Editing a minibinder against SlyX from Notoacmeibacter

The target was the SlyX protein from Notoacmeibacter, or possibly one domain of it. Its binding site ran along a helical stretch in which hydrophobic side chains were interspersed with polar and charged ones.

Target sequence: MSDAETIADLQSRIAELERELETLNGVVTDQATTIAAVEKRMAALIERFLAVEEQAGGDVPIDRPPHW

Starting design, a 93-residue minibinder: SIDELAKKAIKQLRTLKKQLKDLKKEFEGTGAKTLSKKQAKEFRKLFGKTTKTAKKLLKVFKNGIVDESNFNAGIKVITDSLDLMEFLVSKMN

Predicted complex (target, then binder):
């Protein structure tokens, strides 16, 4: 009786820990997605500076037509 | 697994640190000449805050798996700084 109650209690604690791990996996997945969005914004910001640099220093003739 | 997700986040934050180095290079080469002296000073301040926060987030992931409160606070600093940097860059026309 005491042993059966102990086993049931341990099984309940294991189930709770498993649910907490699933929640933690979701949290870290969302964090990785958020960082990816920041990376995308950073890349776009860098490209804005590169585009400005081309305009400011872009006096080299372009002999090839633009690619469609 | 949680370990693989944390390793992914660490790799992403290292990429972000490299992007910040690239942004600084491009800003000091081109943006500093295009913005006003006051705007350039503001951009450097925002850049410094973003870099410091990215390094702090990297340490958090390396030392522990999840600190949702510190992550959210750090991301808010980064995204607020990006909002203002994007605004300043829009003035370079």
């Amino acid at each position: 009786m005491s042993d059966a109650e102990t086993i049931a209690d341990l099984q309940s604690r294991i189930a709770e820990l498993e649910r907490e791990l699933e929640t933690l996996n979701g949290v870290v997945t969302d964090q990785a997605t958020t960082i990816a969005a920041v990376e995308k914004r950073m890349a776009a910001l860098i490209e804005r500076f590169l585009a400005v640099e081309e305009q400011a220093g872009g006096d080299v003739p372009i002999d090839r037509p633009p690619h469609w | 697994s949680i370990d693989e997700l944390a390793k992914k986040a660490i790799k992403q934050l290292r990429t972000l640190k490299k992007q910040l180095k690239d942004l600084k290079k491009e800003f000091e080469g081109t943006g500093a000449k295009t913005l006003s002296k006051k705007q350039a000073k503001e951009f450097r301040k925002l850049f410094g805050k973003t870099t410091k926060t990215a390094k702090k987030l990297l340490k958090v992931f390396k030392n522990g798996i999840v600190d949702e409160s510190n992550f959210n606070a750090g991301i808010k600093v980064i995204t607020d700084s990006l909002d203002l940097m994007e605004f300043l860059v829009s003035k370079m026309n």

The binder met this stretch mainly through its first and third helices. Each round edited the working design, meaning the best one so far. All structures and binding effects here were model predictions, and experiments might show something different.

1. The first edit, V89A, shortened a valine in binder helix 3 that rested against target L45, R48 and F49. It was predicted to be tolerated, and the starting design remained the working design. Alanine scarcely reached those residues, suggesting that valine's packing had contributed little.

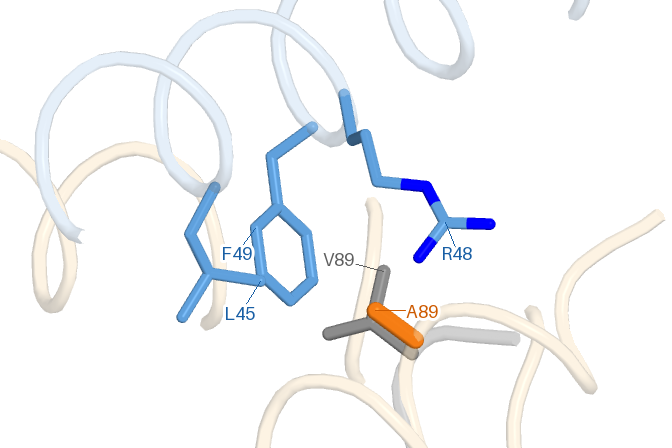
V89A beside target L45, R48 and F49, with the old side chain in gray, the new one in orange and target residues in blue. Each close-up shows one of several predicted models, with close polar atoms joined by dashes; the text counts only contacts that most of the models share.

2. F71L replaced a helix 3 aromatic ring that lay against target Q31, T34 and I35. Predicted affinity was far lower, and the edit was dropped. The binder could not be placed reliably, so no new contacts could be read; possibly leucine failed to replace the ring's broad surface.

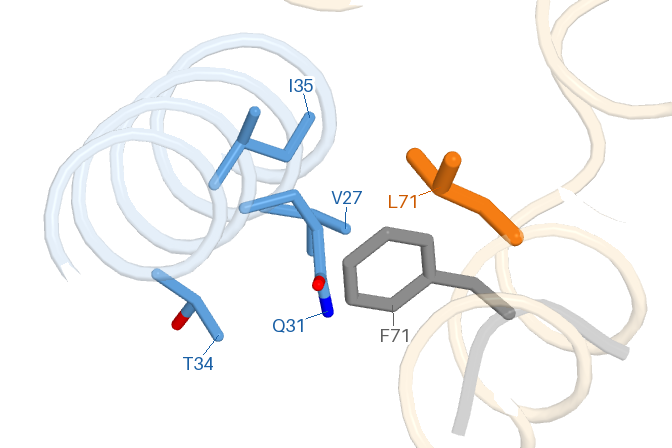
F71L with target V27, Q31, T34 and I35.

3. V89I added one carbon to the valine beside target L45, R48 and F49. Predicted affinity was essentially unchanged, and valine stayed. Isoleucine touched target L45 and F49 but not R48, and contacts gained and lost elsewhere may have balanced out.

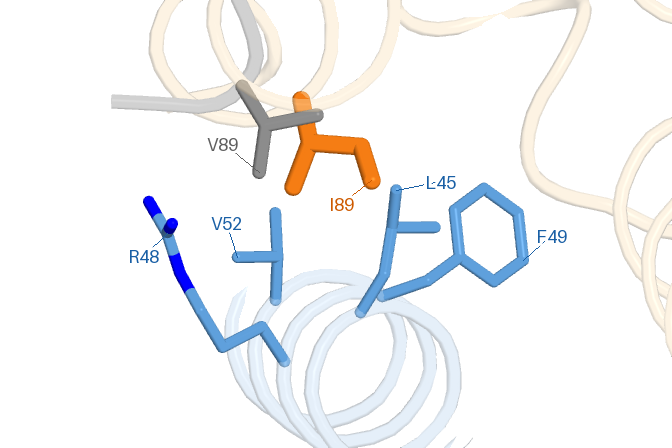
V89I with target L45, R48, F49 and V52.

4. This round combined L5I, D22N and F71L. In binder helix 1, L5 touched target N25 and V28 and D22 grazed target I46, while binder F71 met target Q31, T34 and I35. The set was predicted to be severely damaging and was discarded. No reliable binding arrangement emerged. F71L alone had done the same, so the other two edits could not be judged.

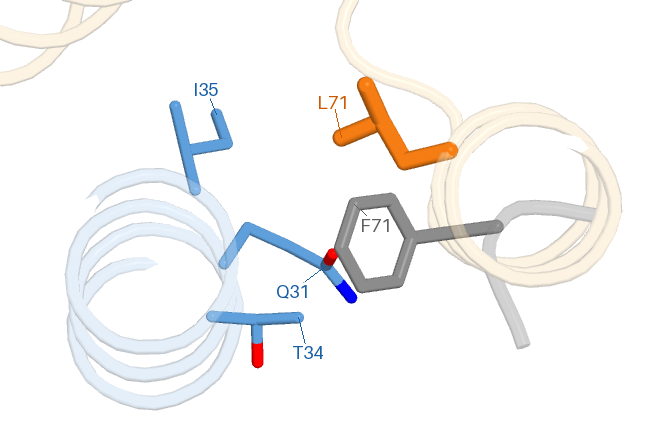
F71L with target Q31, T34 and I35.

5. L5F put a ring in place of the helix 1 leucine contacting target N25 and V28. Predicted affinity was lower, so leucine was retained. Phenylalanine kept only target V28, and binder I2 and F61 lost target N25 and Q31, respectively. The rigid ring probably fitted this end of the interface less well.

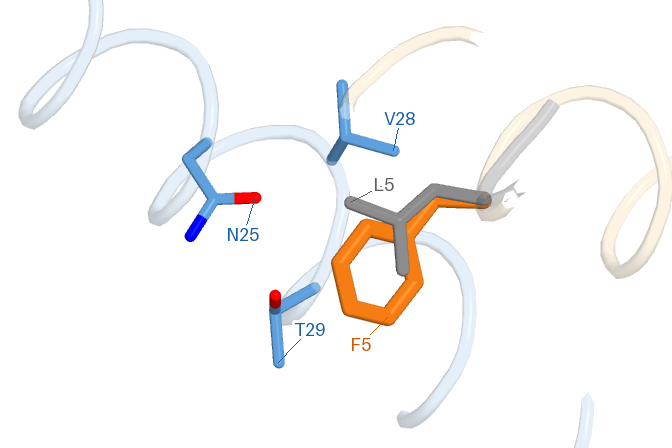
L5F with target N25, V28 and T29, the old binder overlaid on the new pose.

6. A6I enlarged a helix 1 alanine that only brushed target V28. The edit was predicted to be advantageous and entered the working design. Isoleucine also made only marginal contact with that valine, and binder I2 lost target N25, so the contacts did not explain the gain.

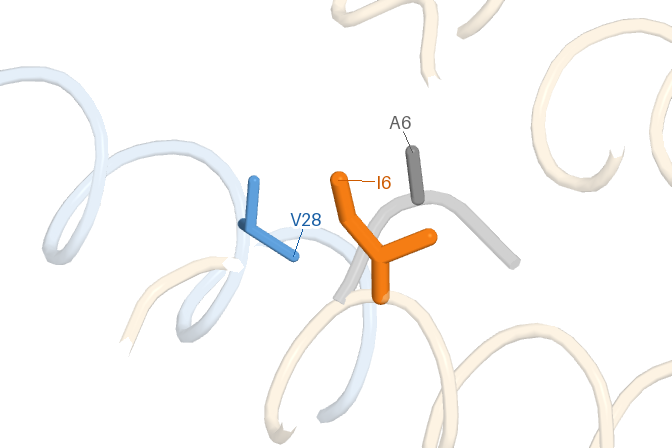
A6I with target V28.

7. Q19V, E68Q and I75F came together. In helix 1, binder Q19 hydrogen-bonded to the backbone of target E39 and touched target E39, M42 and I46; in helix 3, binder E68 met target V27 and binder I75 met target T34. Predicted affinity was lower, and none was kept. Binder Q68 added a hydrogen bond to target Q31 and binder F75 extended to target I35 and V38, but V19 retained only target M42. Losing glutamine's reach and hydrogen bond may have outweighed the additions, although no edit was isolated.

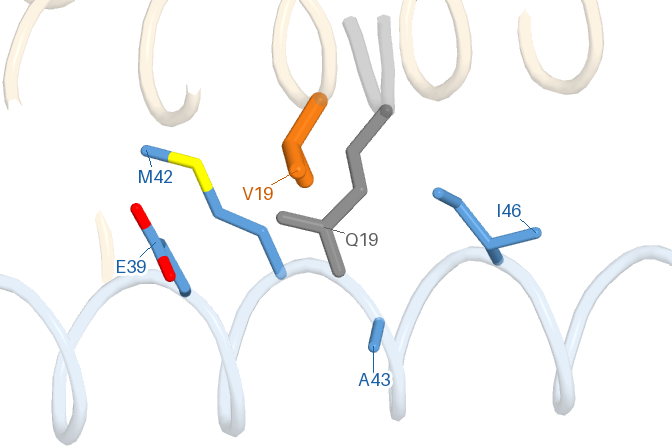
Q19V with target E39, M42, A43 and I46.

8. I6V, T15I and T30S all altered helix 1, where I6 grazed target V28, T15 touched target E39, and T30 met target V52 and E53. The combination was predicted to be damaging and was set aside. Contacts at binder positions 6 and 15 stayed similar, while serine lost target V52. Either shortened side chain, or a hydrophobic isoleucine beside an acid, could have been responsible.

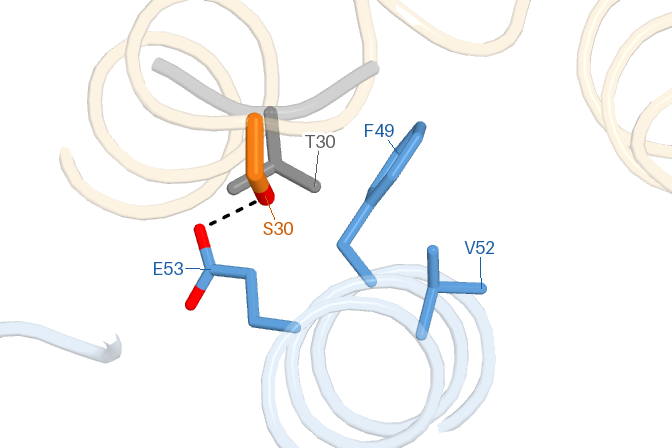
T30S with target F49, V52 and E53.

9. F71L returned, now on the design carrying A6I, again removing the ring from target Q31, T34 and I35. Predicted affinity was far lower, and phenylalanine stayed. This time leucine could be seen touching target V27 and Q31, having left T34 and I35, and binder helix 1 lost contacts with target E39, M42 and I46. The ring therefore seemed to help seat the wider interface.

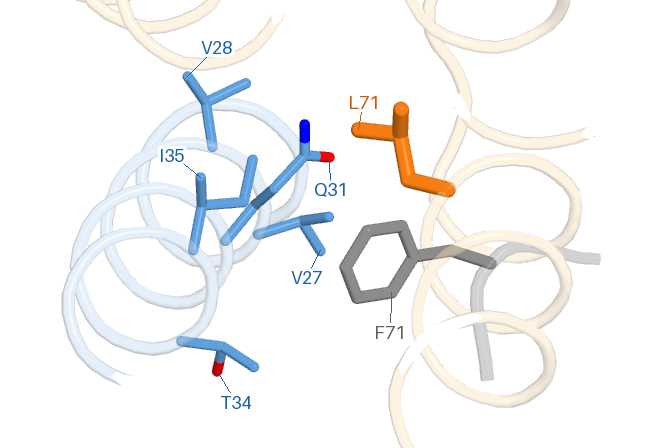
F71L with target V27, V28, Q31, T34 and I35.

10. V89Y introduced a large aromatic residue where valine met target L45, R48 and F49. It was predicted to be damaging and was not adopted. Tyrosine added contact with target V52 and a hydrogen bond to the backbone of target R48, but binder I78 and M92 lost target V38 and V52, respectively. Since alanine and isoleucine had been tolerated, tyrosine's bulk probably disturbed other packing.

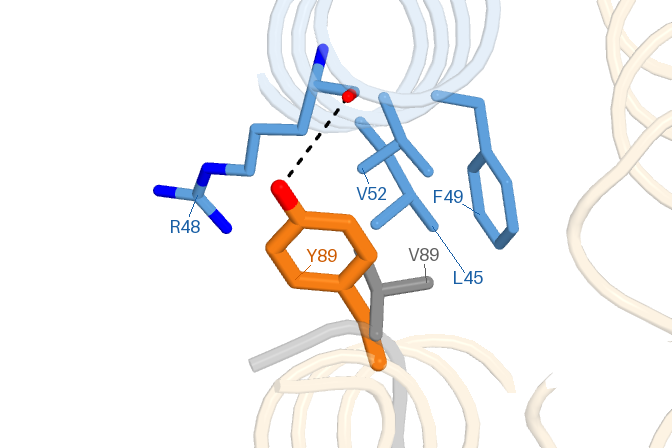
V89Y with target L45, R48, F49 and V52.

11. A9I and E26L in helix 1 were joined by V89A. Binder A9 hardly reached target I35, binder E26 touched target F49 and L50 near the acidic E53, and binder V89 met target L45, R48 and F49. Predicted affinity was higher, and all three edits entered the working design. I9 now lay against target Q31, A32 and I35, L26 covered target I46, F49 and L50, and the A89 backbone hydrogen-bonded to target R48. Better hydrophobic packing and relief of charge repulsion were plausible causes. V89A had been neutral alone, but the gain could not be assigned to any one edit.

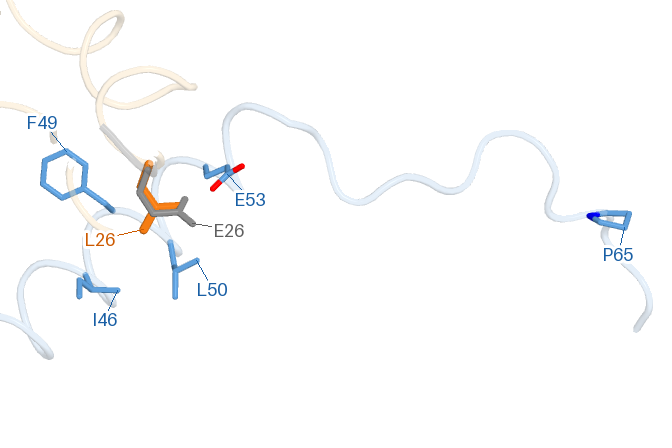
E26L with target I46, F49, L50, E53 and P65.

12. G29K, T30V and T34L changed the later part of helix 1. Binder G29 had no persistent target contact, binder T30 touched target V52 and E53, and binder T34 skimmed target V52. The trio was predicted to be tolerated but was not carried forward. Lysine formed a salt bridge with target E53, while the other two positions kept their contacts. The bridge may have earned little because water competes for charged groups.

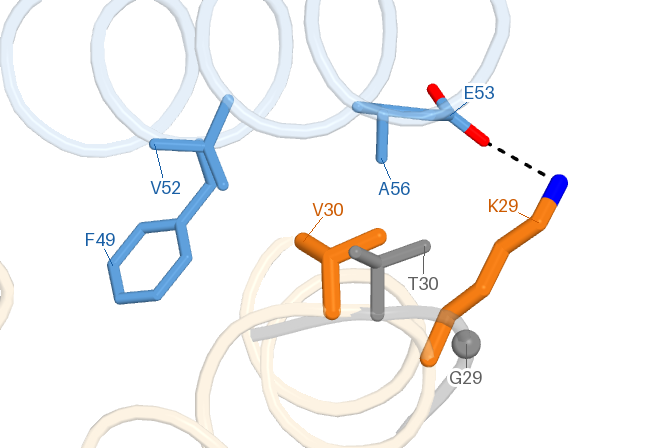
T30V and G29K with target F49, V52, E53 and A56.

13. T30V alone swapped a hydroxyl for a methyl on the residue touching target V52 and E53. Predicted affinity hardly moved, and threonine remained. Valine kept both partners, suggesting that the hydroxyl was dispensable when the branched shape was preserved.

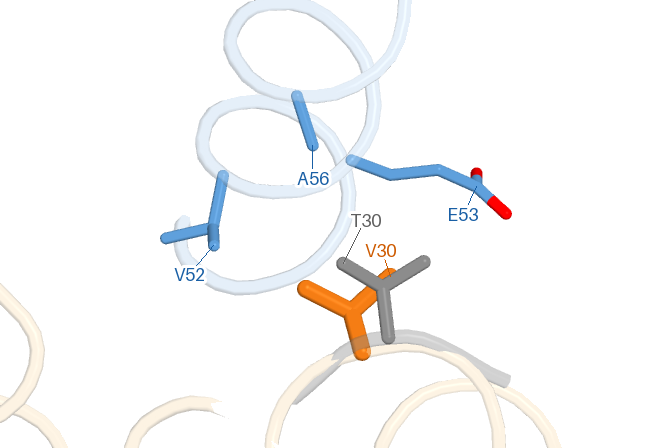
T30V with target V52, E53 and A56.

14. L20T placed a smaller, polar residue where a helix 1 leucine leaned on target M42. Predicted affinity was lower, and the edit was rejected. Threonine made no lasting target contact and the binder took a different pose, so leucine's hydrophobic reach probably helped position the helix.

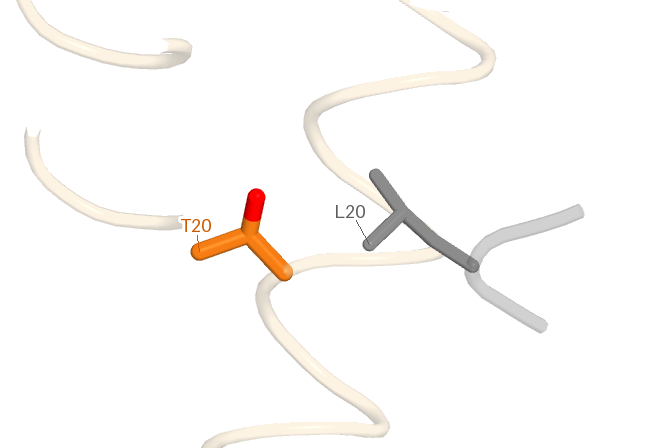
L20T, with the old binder overlaid on the new pose and no target residue near enough to draw.

15. E68L removed the charge from a helix 3 residue touching target V27. This was predicted to be severely damaging, and glutamate stayed. Leucine still touched that valine, but the pose shifted: binder I2 and L5 lost their contacts with target L24, N25 and V28, while binder R44 gained a salt bridge to target E53. A polar residue here may have favored the original alignment, although the local contacts did not show how.

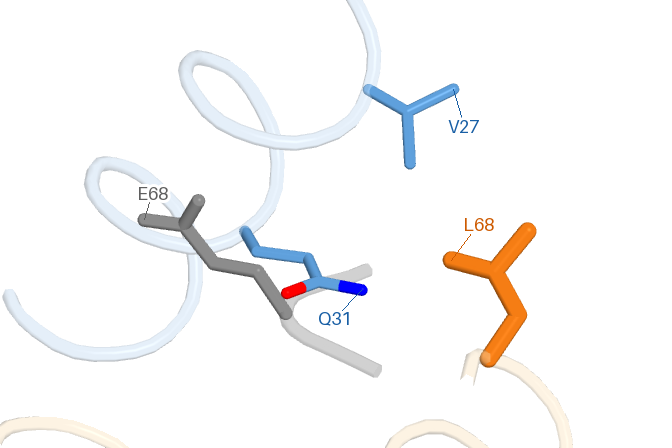
E68L with target V27 and Q31, the old binder overlaid on the new pose.

16. K11S and K17I replaced two helix 1 lysines that lacked consistent target contacts, alongside T30V next to target V52 and E53. Together they were predicted to be tolerated, leaving the working design as it was. Contacts were unchanged, probably because two edits lay outside the interface and the third preserved shape.

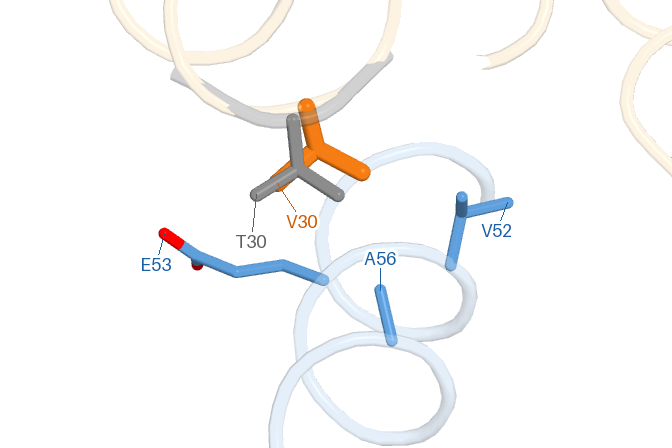
T30V with target V52, E53 and A56.

17. D22K reversed the charge of a helix 1 residue that just reached target I46. Predicted affinity stayed about level, and aspartate was retained. The longer lysine settled against target I46, while binder L82 lost target M42, perhaps offsetting any benefit.

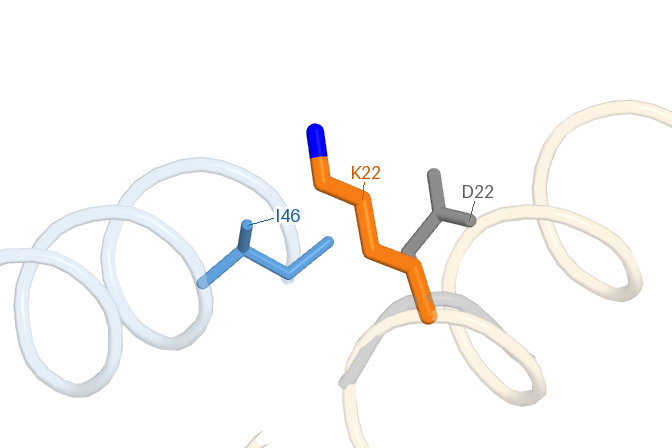
D22K with target I46.

The best design came from round 11 and carried A6I, A9I, E26L and V89A. Its predicted affinity was far higher than that of the starting design, and its interface was modelled with confidence.

Final sequence: SIDELIKKIIKQLRTLKKQLKDLKKLFEGTGAKTLSKKQAKEFRKLFGKTTKTAKKLLKVFKNGIVDESNFNAGIKVITDSLDLMEFLASKMN

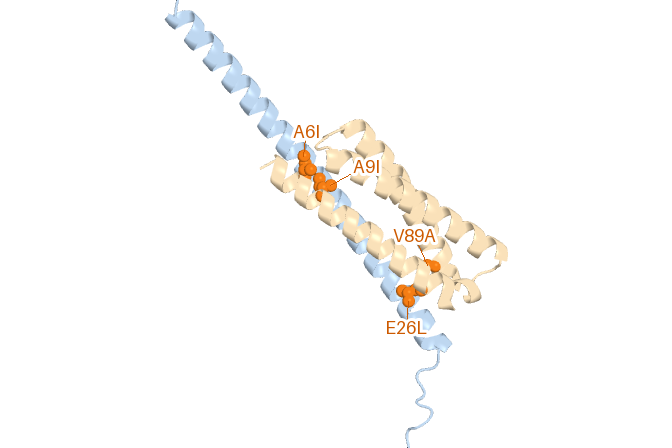
The whole final complex, with the target in pale blue, the binder in pale orange and side chains that differ from the start as orange spheres.

Overall, the predictions favored well-fitted hydrophobic side chains along the target helix. The clearest cases were phenylalanine at binder position 71, against target Q31, T34 and I35, and leucine at positions 5 and 20, against target V28 and M42, respectively. Isoleucine was favored at position 6 for unexplained reasons. Isoleucine at 9, beside target I35, and leucine at 26, beside target I46, F49 and L50, were supported only as part of a combination.

Among polar binder residues, the predictions preferred glutamate to leucine at 68. The best design also kept hydrogen bonds from Q12 and Q19, and salt bridges from D83 and E86 to target R41, though none was tested alone. Binder position 30 accepted threonine or valine, and 89 accepted alanine, valine or isoleucine. The predictions argued against aromatic bulk at 5 or 89, against shrinking 20 or 71, and against assuming that an added hydrogen bond or salt bridge would improve a design.